The site on this anti-sigma factor from an unclassified Streptomyces poses a mixed chemical problem: basic and acidic side chains lie close to aromatic and aliphatic ones, so a binder has to cover greasy surface without stranding a charge. The binder here is a nanobody, and both chains are numbered sequentially, not by an antibody convention. Every structure and binding effect described is computed, not measured.

Target: MDVLGGLTAAPPKTVIHVEDVEPHEVAPGILRRKLPVTAYARGWLIGFAAGTEWPETDEHPTEERYFVISGEVIDGGERHGPESHVVFAPGSEHRPRTETGARMPGISMLSA

Starting nanobody: EVQLVESGGGLVQAGGSLRLSCAASGFTFDILLTTWYRQAPGKEREWVAAILDNGATVYADSVKGRFTISRDNSKNTVYLQMNSLKPEDTAVYYCNVVSDGKFSSVNIYWGQGTQVTVSS

A model of the two together, with the target as the first chain:
């Protein structure tokens, strides 16, 4: 809590348990959890139900990364299974989908 | 439509103070981060201060103890209080806002800048 304007410093460490974060449905069958934000990056966790696709092209104005922890993401015509680490440069775009379902934490940078 | 309106710049004597404002309107997604940058003629743009959605603040070493960033959520406005101004603080000051996006990405917005001139 900001008690006196500008006196609150960012903590050296933040820990959350993802099951304590309320998921929000961002498209049919696709859930997003908002993970901690710093001055540098925003975290997220996206879960796709089996047979889902993001309904439009998603554009990346900044670097974005995700890691697949379960299932398989089909992205740019390529299949990314568990332990895949995917990096998107600023200016890139994609429209991910899955046949199996997928669970993927990620980070979006807050500057290019 | 998203708008960022910067104000509060001007000419001030060394040792004086100014307060910059960055008023945000038209956002449909949550604002995650607001940052003040500055750019002096012939120099690269430099990061000055930032405030996160949770109220945490971060400052460049060159301004710590002199500048204070703050937010008034009722007016959707971020302020930069600049005290003990020095000629080297002379620059165009820019407000940068990063908001949430629809999926995993973010949206980035820049103001047009406000001039701060500190005379000796």
């Amino acid at each position: 809590m900001d008690v006196l304007g500008g006196l609150t410093a960012a903590p050296p460490k933040t820990v959350i348990h993802v099951e304590d974060v309320e998921p929000h449905e961002v498209a049919p069958g696709i859930l997003r959890r908002k993970l901690p934000v710093t001055a540098y990056a925003r975290g997220w966790l996206i879960g796709f139900a089996a047979g889902t696709e993001w309904p439009e092209t998603d554009e990346h104005p900044t670097e974005e990364r995700y890691f697949v922890i379960s299932g398989e993401v089909i992205d740019g015509g390529e299949r990314h299974g568990p332990e895949s680490h995917v990096v998107f440069a600023p200016g890139s775009e994609h429209r991910p989908r899955t046949e199996t379902g997928a669970r993927m934490p990620g980070i979006s940078m807050l500057s290019a | 439509e998203v708008q960022l309106v910067e104000s509060g710049g001007g000419l001030v004597q060394a040792g004086g103070s100014l307060r910059l404002s960055c008023a945000a309107s038209g956002f449909t997604f949550d604002i995650l981060l607001t940052t003040w940058y500055r750019q002096a003629p012939g120099k690269e743009r430099e990061w000055v201060a930032a405030i996160l959605d949770n109220g945490a603040t971060v400052y460049a070493d060159s301004v710590k103890g002199r500048f204070t960033i703050s937010r008034d959520n009722s007016k959707n406005t971020v302020y930069l209080q600049m005290n003990s101004l020095k000629p080297e603080d002379t620059a165009v000051y820019y407000c940068n806002v990063v908001s949430d996006g629809k999926f995993s990405s973010v949206n980035i917005y820049w103001g047009q800048g406000t001039q701060v001139t500190v005379s000796s």

Round one changes the binder's isoleucine 31 to proline, valine 98 to asparagine, lysine 102 to glycine and isoleucine 108 to arginine. The prediction classes this mutant as strongly affinity-reducing, with no reliable placement on the target. Only Val98 had a firm contact, against the target's Leu110, which a polar amide probably suits less well.

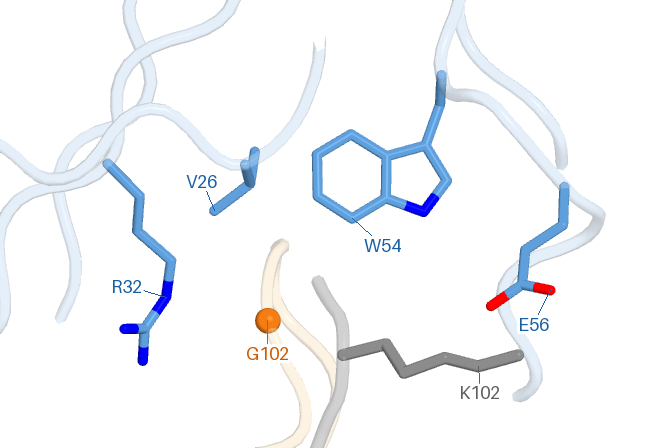
Lysine 102 to glycine near target Val26, Arg32, Trp54 and Glu56, with the old side chain gray, the new orange and target residues blue. The close-ups each come from a single predicted structure, whose polar contacts are dashed; the text follows the consensus of the predictions, so the two can differ.

Round two changes phenylalanine 103 to glutamate, serine 104 to threonine and isoleucine 108 to valine. This variant is predicted to bind far less tightly than the working design, still the starting sequence. No dependable complex emerges. Phe103 lay against the target's Ile46, Phe48, Trp54 and Asp58, plausibly a hostile setting for a carboxylate.

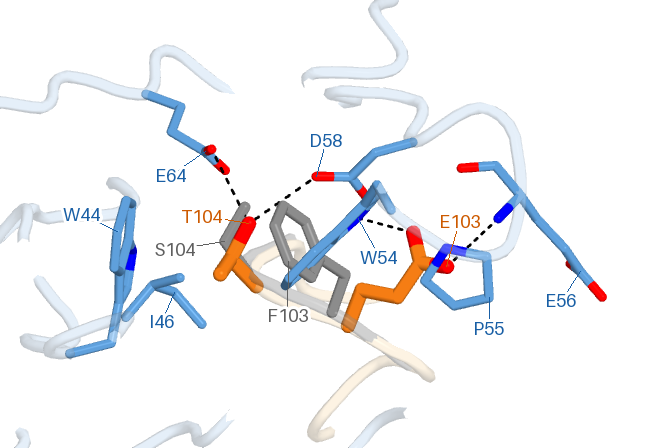
Serine 104 to threonine and phenylalanine 103 to glutamate, with target Trp44, Ile46, Trp54 and Asp58.

Round three repeats valine 98 to asparagine, lysine 102 to glycine and isoleucine 108 to arginine. Under these changes the modelled interface becomes much weaker. The binding mode is again unresolved, so these CDR3 changes do harm even without the proline.

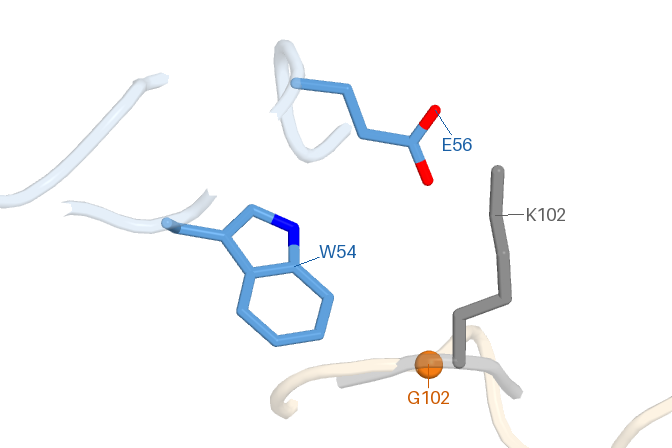
Lysine 102 to glycine beside target Trp54 and Glu56.

Round four changes glycine 101 to glutamine, phenylalanine 103 to tryptophan and serine 104 to glutamine, and much weaker binding is expected. Gln104 adds a hydrogen bond to the target's His94, but Trp103 loses the target's Ile46 and Phe48, and the binder's Ser105 lets go of target Asp58. The enlarged loop may simply fit less well.

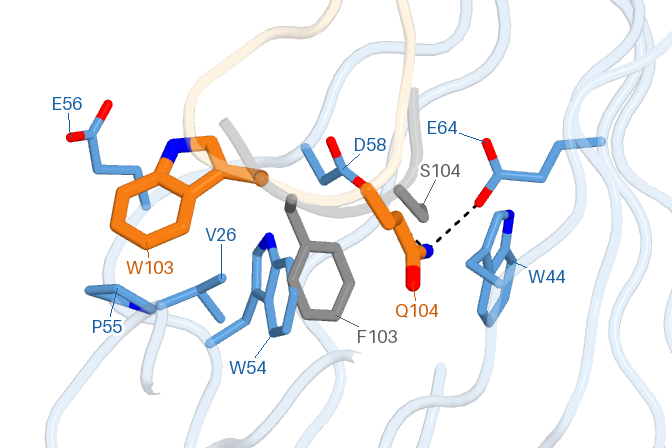
Serine 104 to glutamine and phenylalanine 103 to tryptophan, with target Trp44, Trp54, Asp58 and Glu64.

Round five changes leucine 32 to glutamine and leucine 33 to valine in CDR1. The computed effect is affinity-reducing. Gln32 gives up the target's Val37 and the shorter Val33 no longer reaches its Ala39, suggesting that this patch rewards nonpolar coverage.

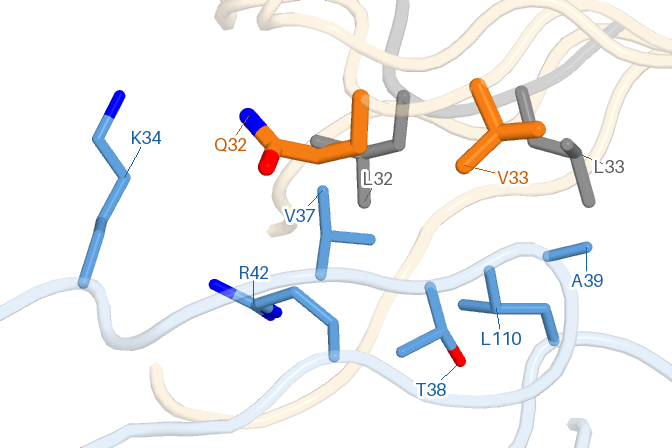
Leucine 32 to glutamine and leucine 33 to valine, with target Val37, Ala39, Arg42 and Leu110.

Round six changes leucine 32 to valine, threonine 57 to tyrosine and serine 104 to threonine. The model suggests tighter binding, and this becomes the working design. Val32 keeps the target's Val37. Tyr57 lies along target Leu7, Thr8 and Ala9, and backbone pairing with that stretch extends to Ala10. Thr104 drops the hydrogen bond to target Asp58 but keeps the one to Glu64 and gains Ile46, as suits a hydroxyl with a methyl beside it. The credit cannot be divided.

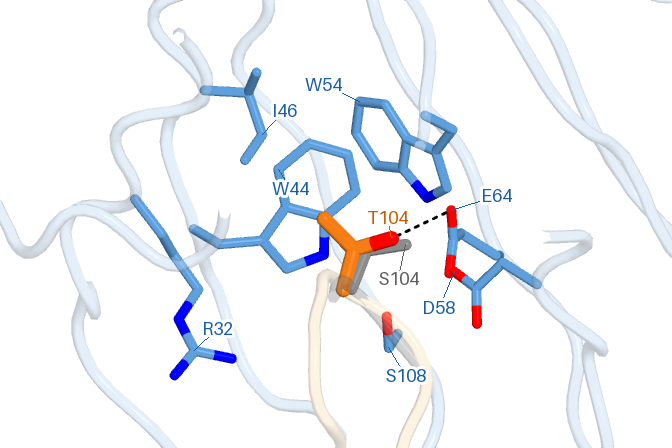
Serine 104 to threonine among target Trp44, Ile46, Asp58, Glu64 and Ser108.

Round seven changes aspartate 30 to glutamate and aspartate 100 to asparagine. The predicted interface becomes much weaker. Glu30 still pairs with the target's Lys34, but Asn100 replaces salt bridges to its Lys34 and Arg42 with a hydrogen bond to Arg42, so the lost charge is the likelier cause.

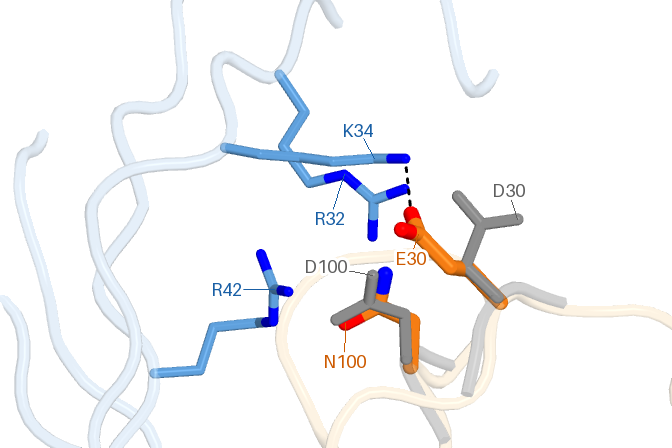
Aspartate 100 to asparagine and aspartate 30 to glutamate, facing target Arg32, Lys34 and Arg42.

Round eight changes leucine 52 to histidine and glycine 101 to isoleucine. This variant is expected to bind far more weakly, and the model cannot place it with confidence. Leu52 covered the target's Val37 and Thr38, while the Gly101 backbone bonded to its Arg32. A polar ring at the former or branching at the latter could be disruptive.

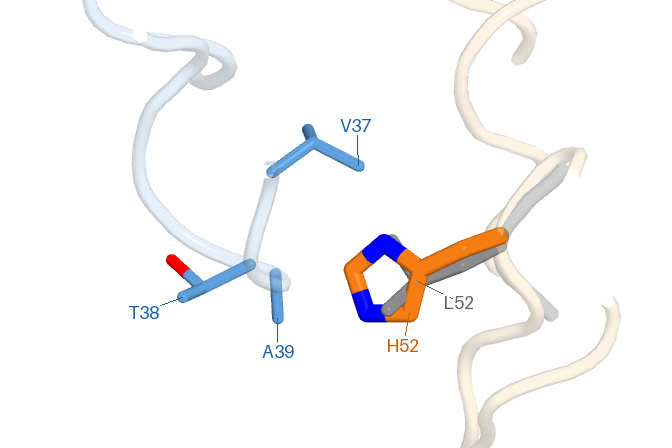
Leucine 52 to histidine beside target Val37, Thr38 and Ala39.

Round nine changes tyrosine 57 to arginine, threonine 104 to isoleucine and serine 105 to histidine. The predicted classification is strongly affinity-reducing. Arg57 abandons the packing along target Leu7 to Ala9. Ile104 still meets the target's Trp44 and Ile46 but has no hydroxyl for its Glu64, and His105 loses the bond to the target's Glu59 backbone.

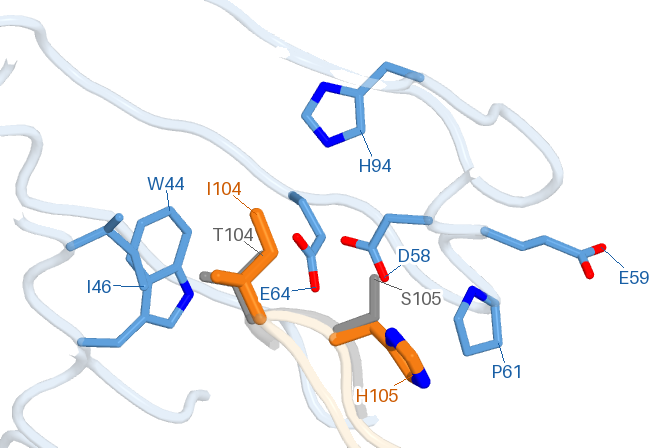
Threonine 104 to isoleucine and serine 105 to histidine, with target Trp44, Ile46, Glu59 and Glu64.

Round ten changes asparagine 54 to isoleucine, glycine 101 to serine and phenylalanine 103 to glutamine. By the calculation it binds far less tightly, with no trustworthy docked structure. Asn54 hardly reached the target, so suspicion falls on the lost glycine or on a polar group replacing the ring against target Trp54 and Pro55.

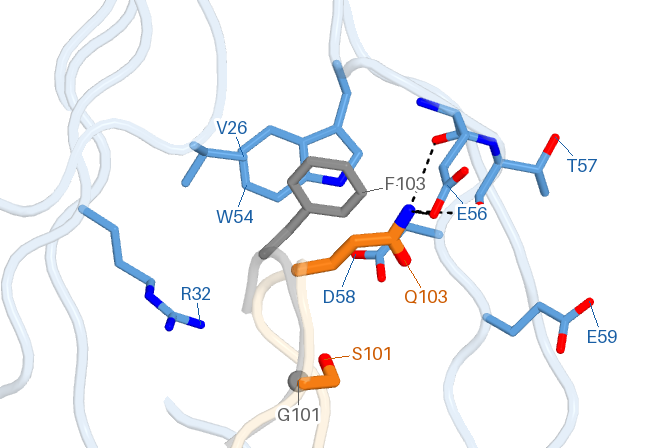
Phenylalanine 103 to glutamine and glycine 101 to serine, near target Arg32, Trp54 and Asp58.

Round eleven changes leucine 33 to phenylalanine, leucine 52 to phenylalanine, aspartate 53 to glycine and tyrosine 57 to leucine. The modelled interface weakens greatly. The nanobody shifts, and all the altered CDR2 positions disengage, taking with them the salt bridge from Asp53 to target Arg42 and the backbone pairing with target Thr8. Phe33 keeps the target's Leu110 but loses its Ala39.

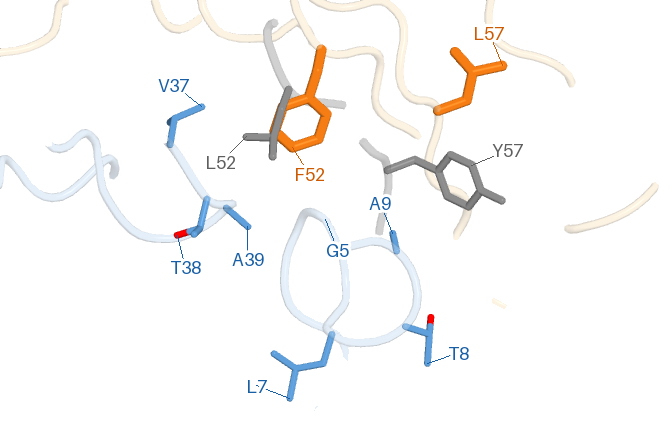
Tyrosine 57 to leucine and leucine 52 to phenylalanine, with target Leu7, Thr8, Val37 and Thr38.

Round twelve changes leucine 52 to phenylalanine, valine 98 to histidine and serine 105 to tryptophan. Much weaker binding is predicted, and no convincing complex forms. Each change puts a ring where a smaller side chain made contact, so crowding is plausible, particularly where Ser105 bonded to the target's Asp58 and Glu59.

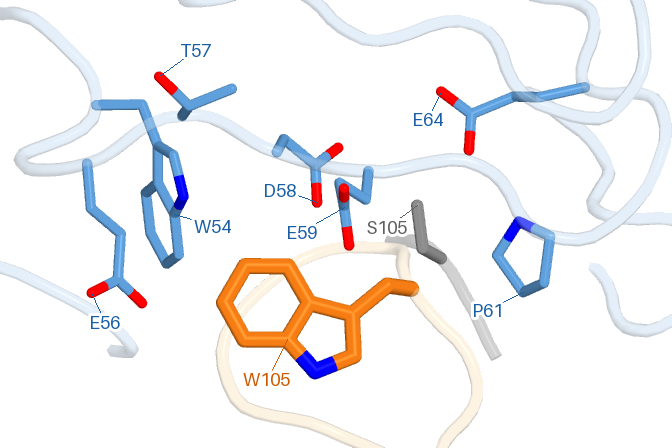
Serine 105 to tryptophan near target Asp58, Glu59, Pro61 and Glu64.

Round thirteen changes isoleucine 51 to threonine, tyrosine 57 to phenylalanine, glycine 101 to asparagine and phenylalanine 103 to tryptophan. The mutant is computed to be strongly affinity-reducing. Trp103 spreads over more target surface, but Thr51 leaves the target's Leu7, Phe57 loses the backbone pairing, and Asn101 loses the bond to target Arg32. A ring at 57 evidently does not guarantee that CDR2 stays seated.

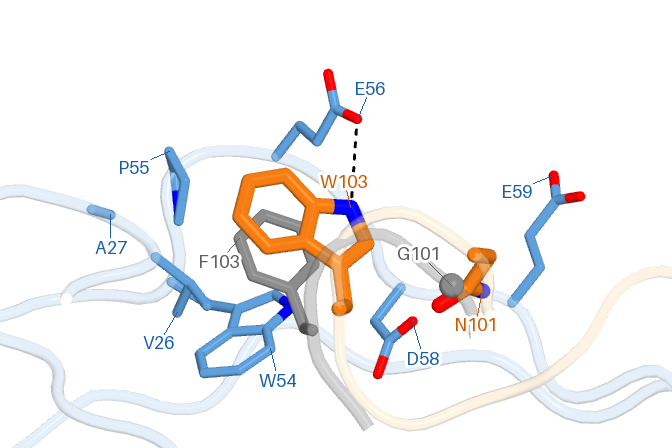
Phenylalanine 103 to tryptophan and glycine 101 to asparagine, with target Val26, Ala27, Trp54 and Glu56.

Round fourteen changes leucine 33 to isoleucine and lysine 102 to arginine. This variant is predicted to bind more tightly, and both changes carry forward. Ile33 retains the target's Ala39 and Leu110, Arg102 retains the salt bridge to its Glu56, and the binder's Val32 now also reaches Leu110. Such similar contacts explain little of the gain.

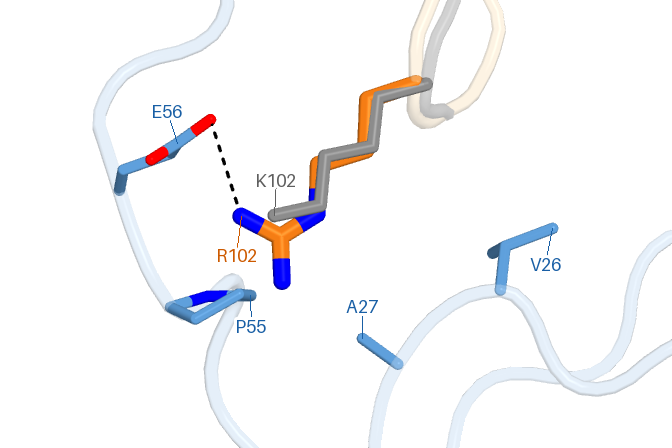
Lysine 102 to arginine beside target Val26, Ala27, Pro55 and Glu56.

Round fifteen changes phenylalanine 29 to serine, glycine 55 to threonine, valine 58 to glutamine and phenylalanine 103 to valine. The computed interface becomes stronger, making this the working design. Positions 29 and 58 contribute little direct contact, and Thr55 keeps the backbone bond to target Thr8. Val103 still touches the target's Trp54 and Pro55, so an aromatic ring is dispensable there. Asp53 loses its salt bridge to target Arg42, but Asp100 regains one to target Arg32, which may help.

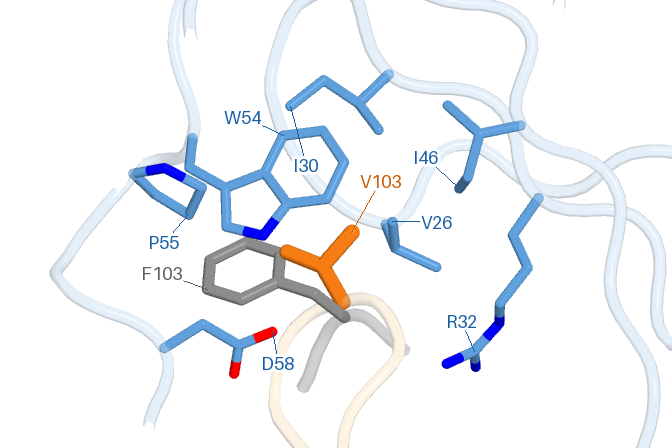
Phenylalanine 103 to valine among target Arg32, Ile46, Trp54 and Pro55.

Round sixteen changes aspartate 30 to serine, aspartate 53 to serine, asparagine 54 to aspartate and aspartate 100 to asparagine. Far weaker binding is expected. The salt bridges to the target's Arg32, Lys34 and Arg42 vanish, Ser53 leaves its Val37, and Asp54 finds no steady partner. As in round seven, the basic patch appears to need well-placed negative charge.

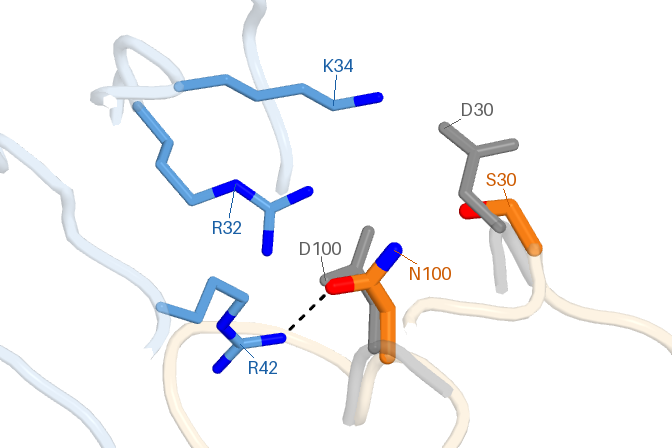
Aspartate 100 to asparagine and aspartate 30 to serine, facing target Arg32, Lys34 and Arg42.

Round seventeen changes aspartate 53 to leucine and glycine 101 to tyrosine, a pair predicted to be strongly affinity-reducing. Leu53 fails to hold the target's Val37, Tyr101 only grazes its Glu59, and the binder's Ser105 loses target Asp58. Adding a side chain at 101 may distort the loop.

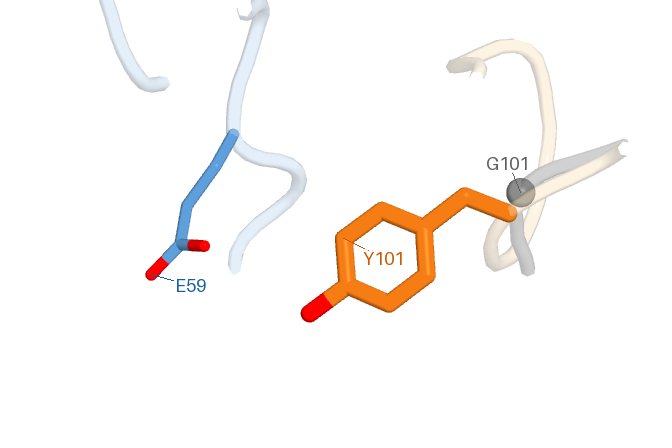
Glycine 101 to tyrosine near target Glu59.

The best design overall comes from round fifteen and includes the changes of rounds six and fourteen. It is predicted to bind far better than the start, through a confidently modelled interface.

Final nanobody: EVQLVESGGGLVQAGGSLRLSCAASGFTSDIVITTWYRQAPGKEREWVAAILDNTAYQYADSVKGRFTISRDNSKNTVYLQMNSLKPEDTAVYYCNVVSDGRVTSVNIYWGQGTQVTVSS

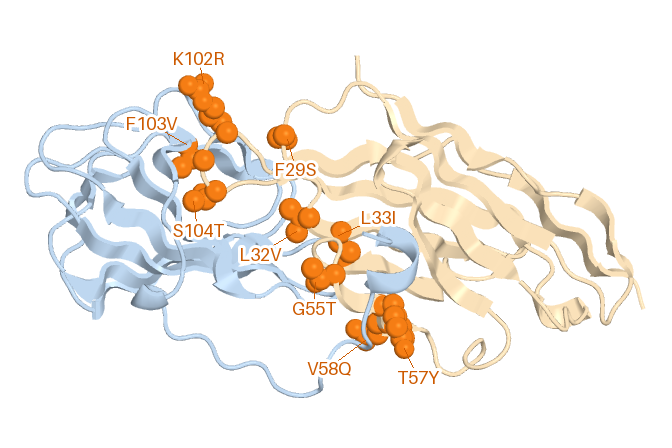
The final complex, target pale blue and binder pale orange, with side chains that differ from the start as orange spheres.

The predictions favor a binder with carboxylates at 30 and especially 100, facing the target's Arg32, Lys34 and Arg42. They favor aliphatic side chains at binder positions 32, 33, 52 and 98 over target Val37, Ala39 and Leu110, and Ile51 and Tyr57 along target Leu7 to Ala9, with the backbone pairing intact. In CDR3 they favor a basic residue at 102, a nonpolar one at 103 against target Trp54 and Pro55, and small hydroxyl side chains at 104 and 105 for target Glu64 and Asp58.

Because the changes came in groups, the warnings are inferences: avoid neutralizing Asp100, replacing Gly101, putting rings at 52 or 105, or placing tryptophan or a polar side chain at 103. In these models, the target seems to reward close fit and matched charge more than added bulk.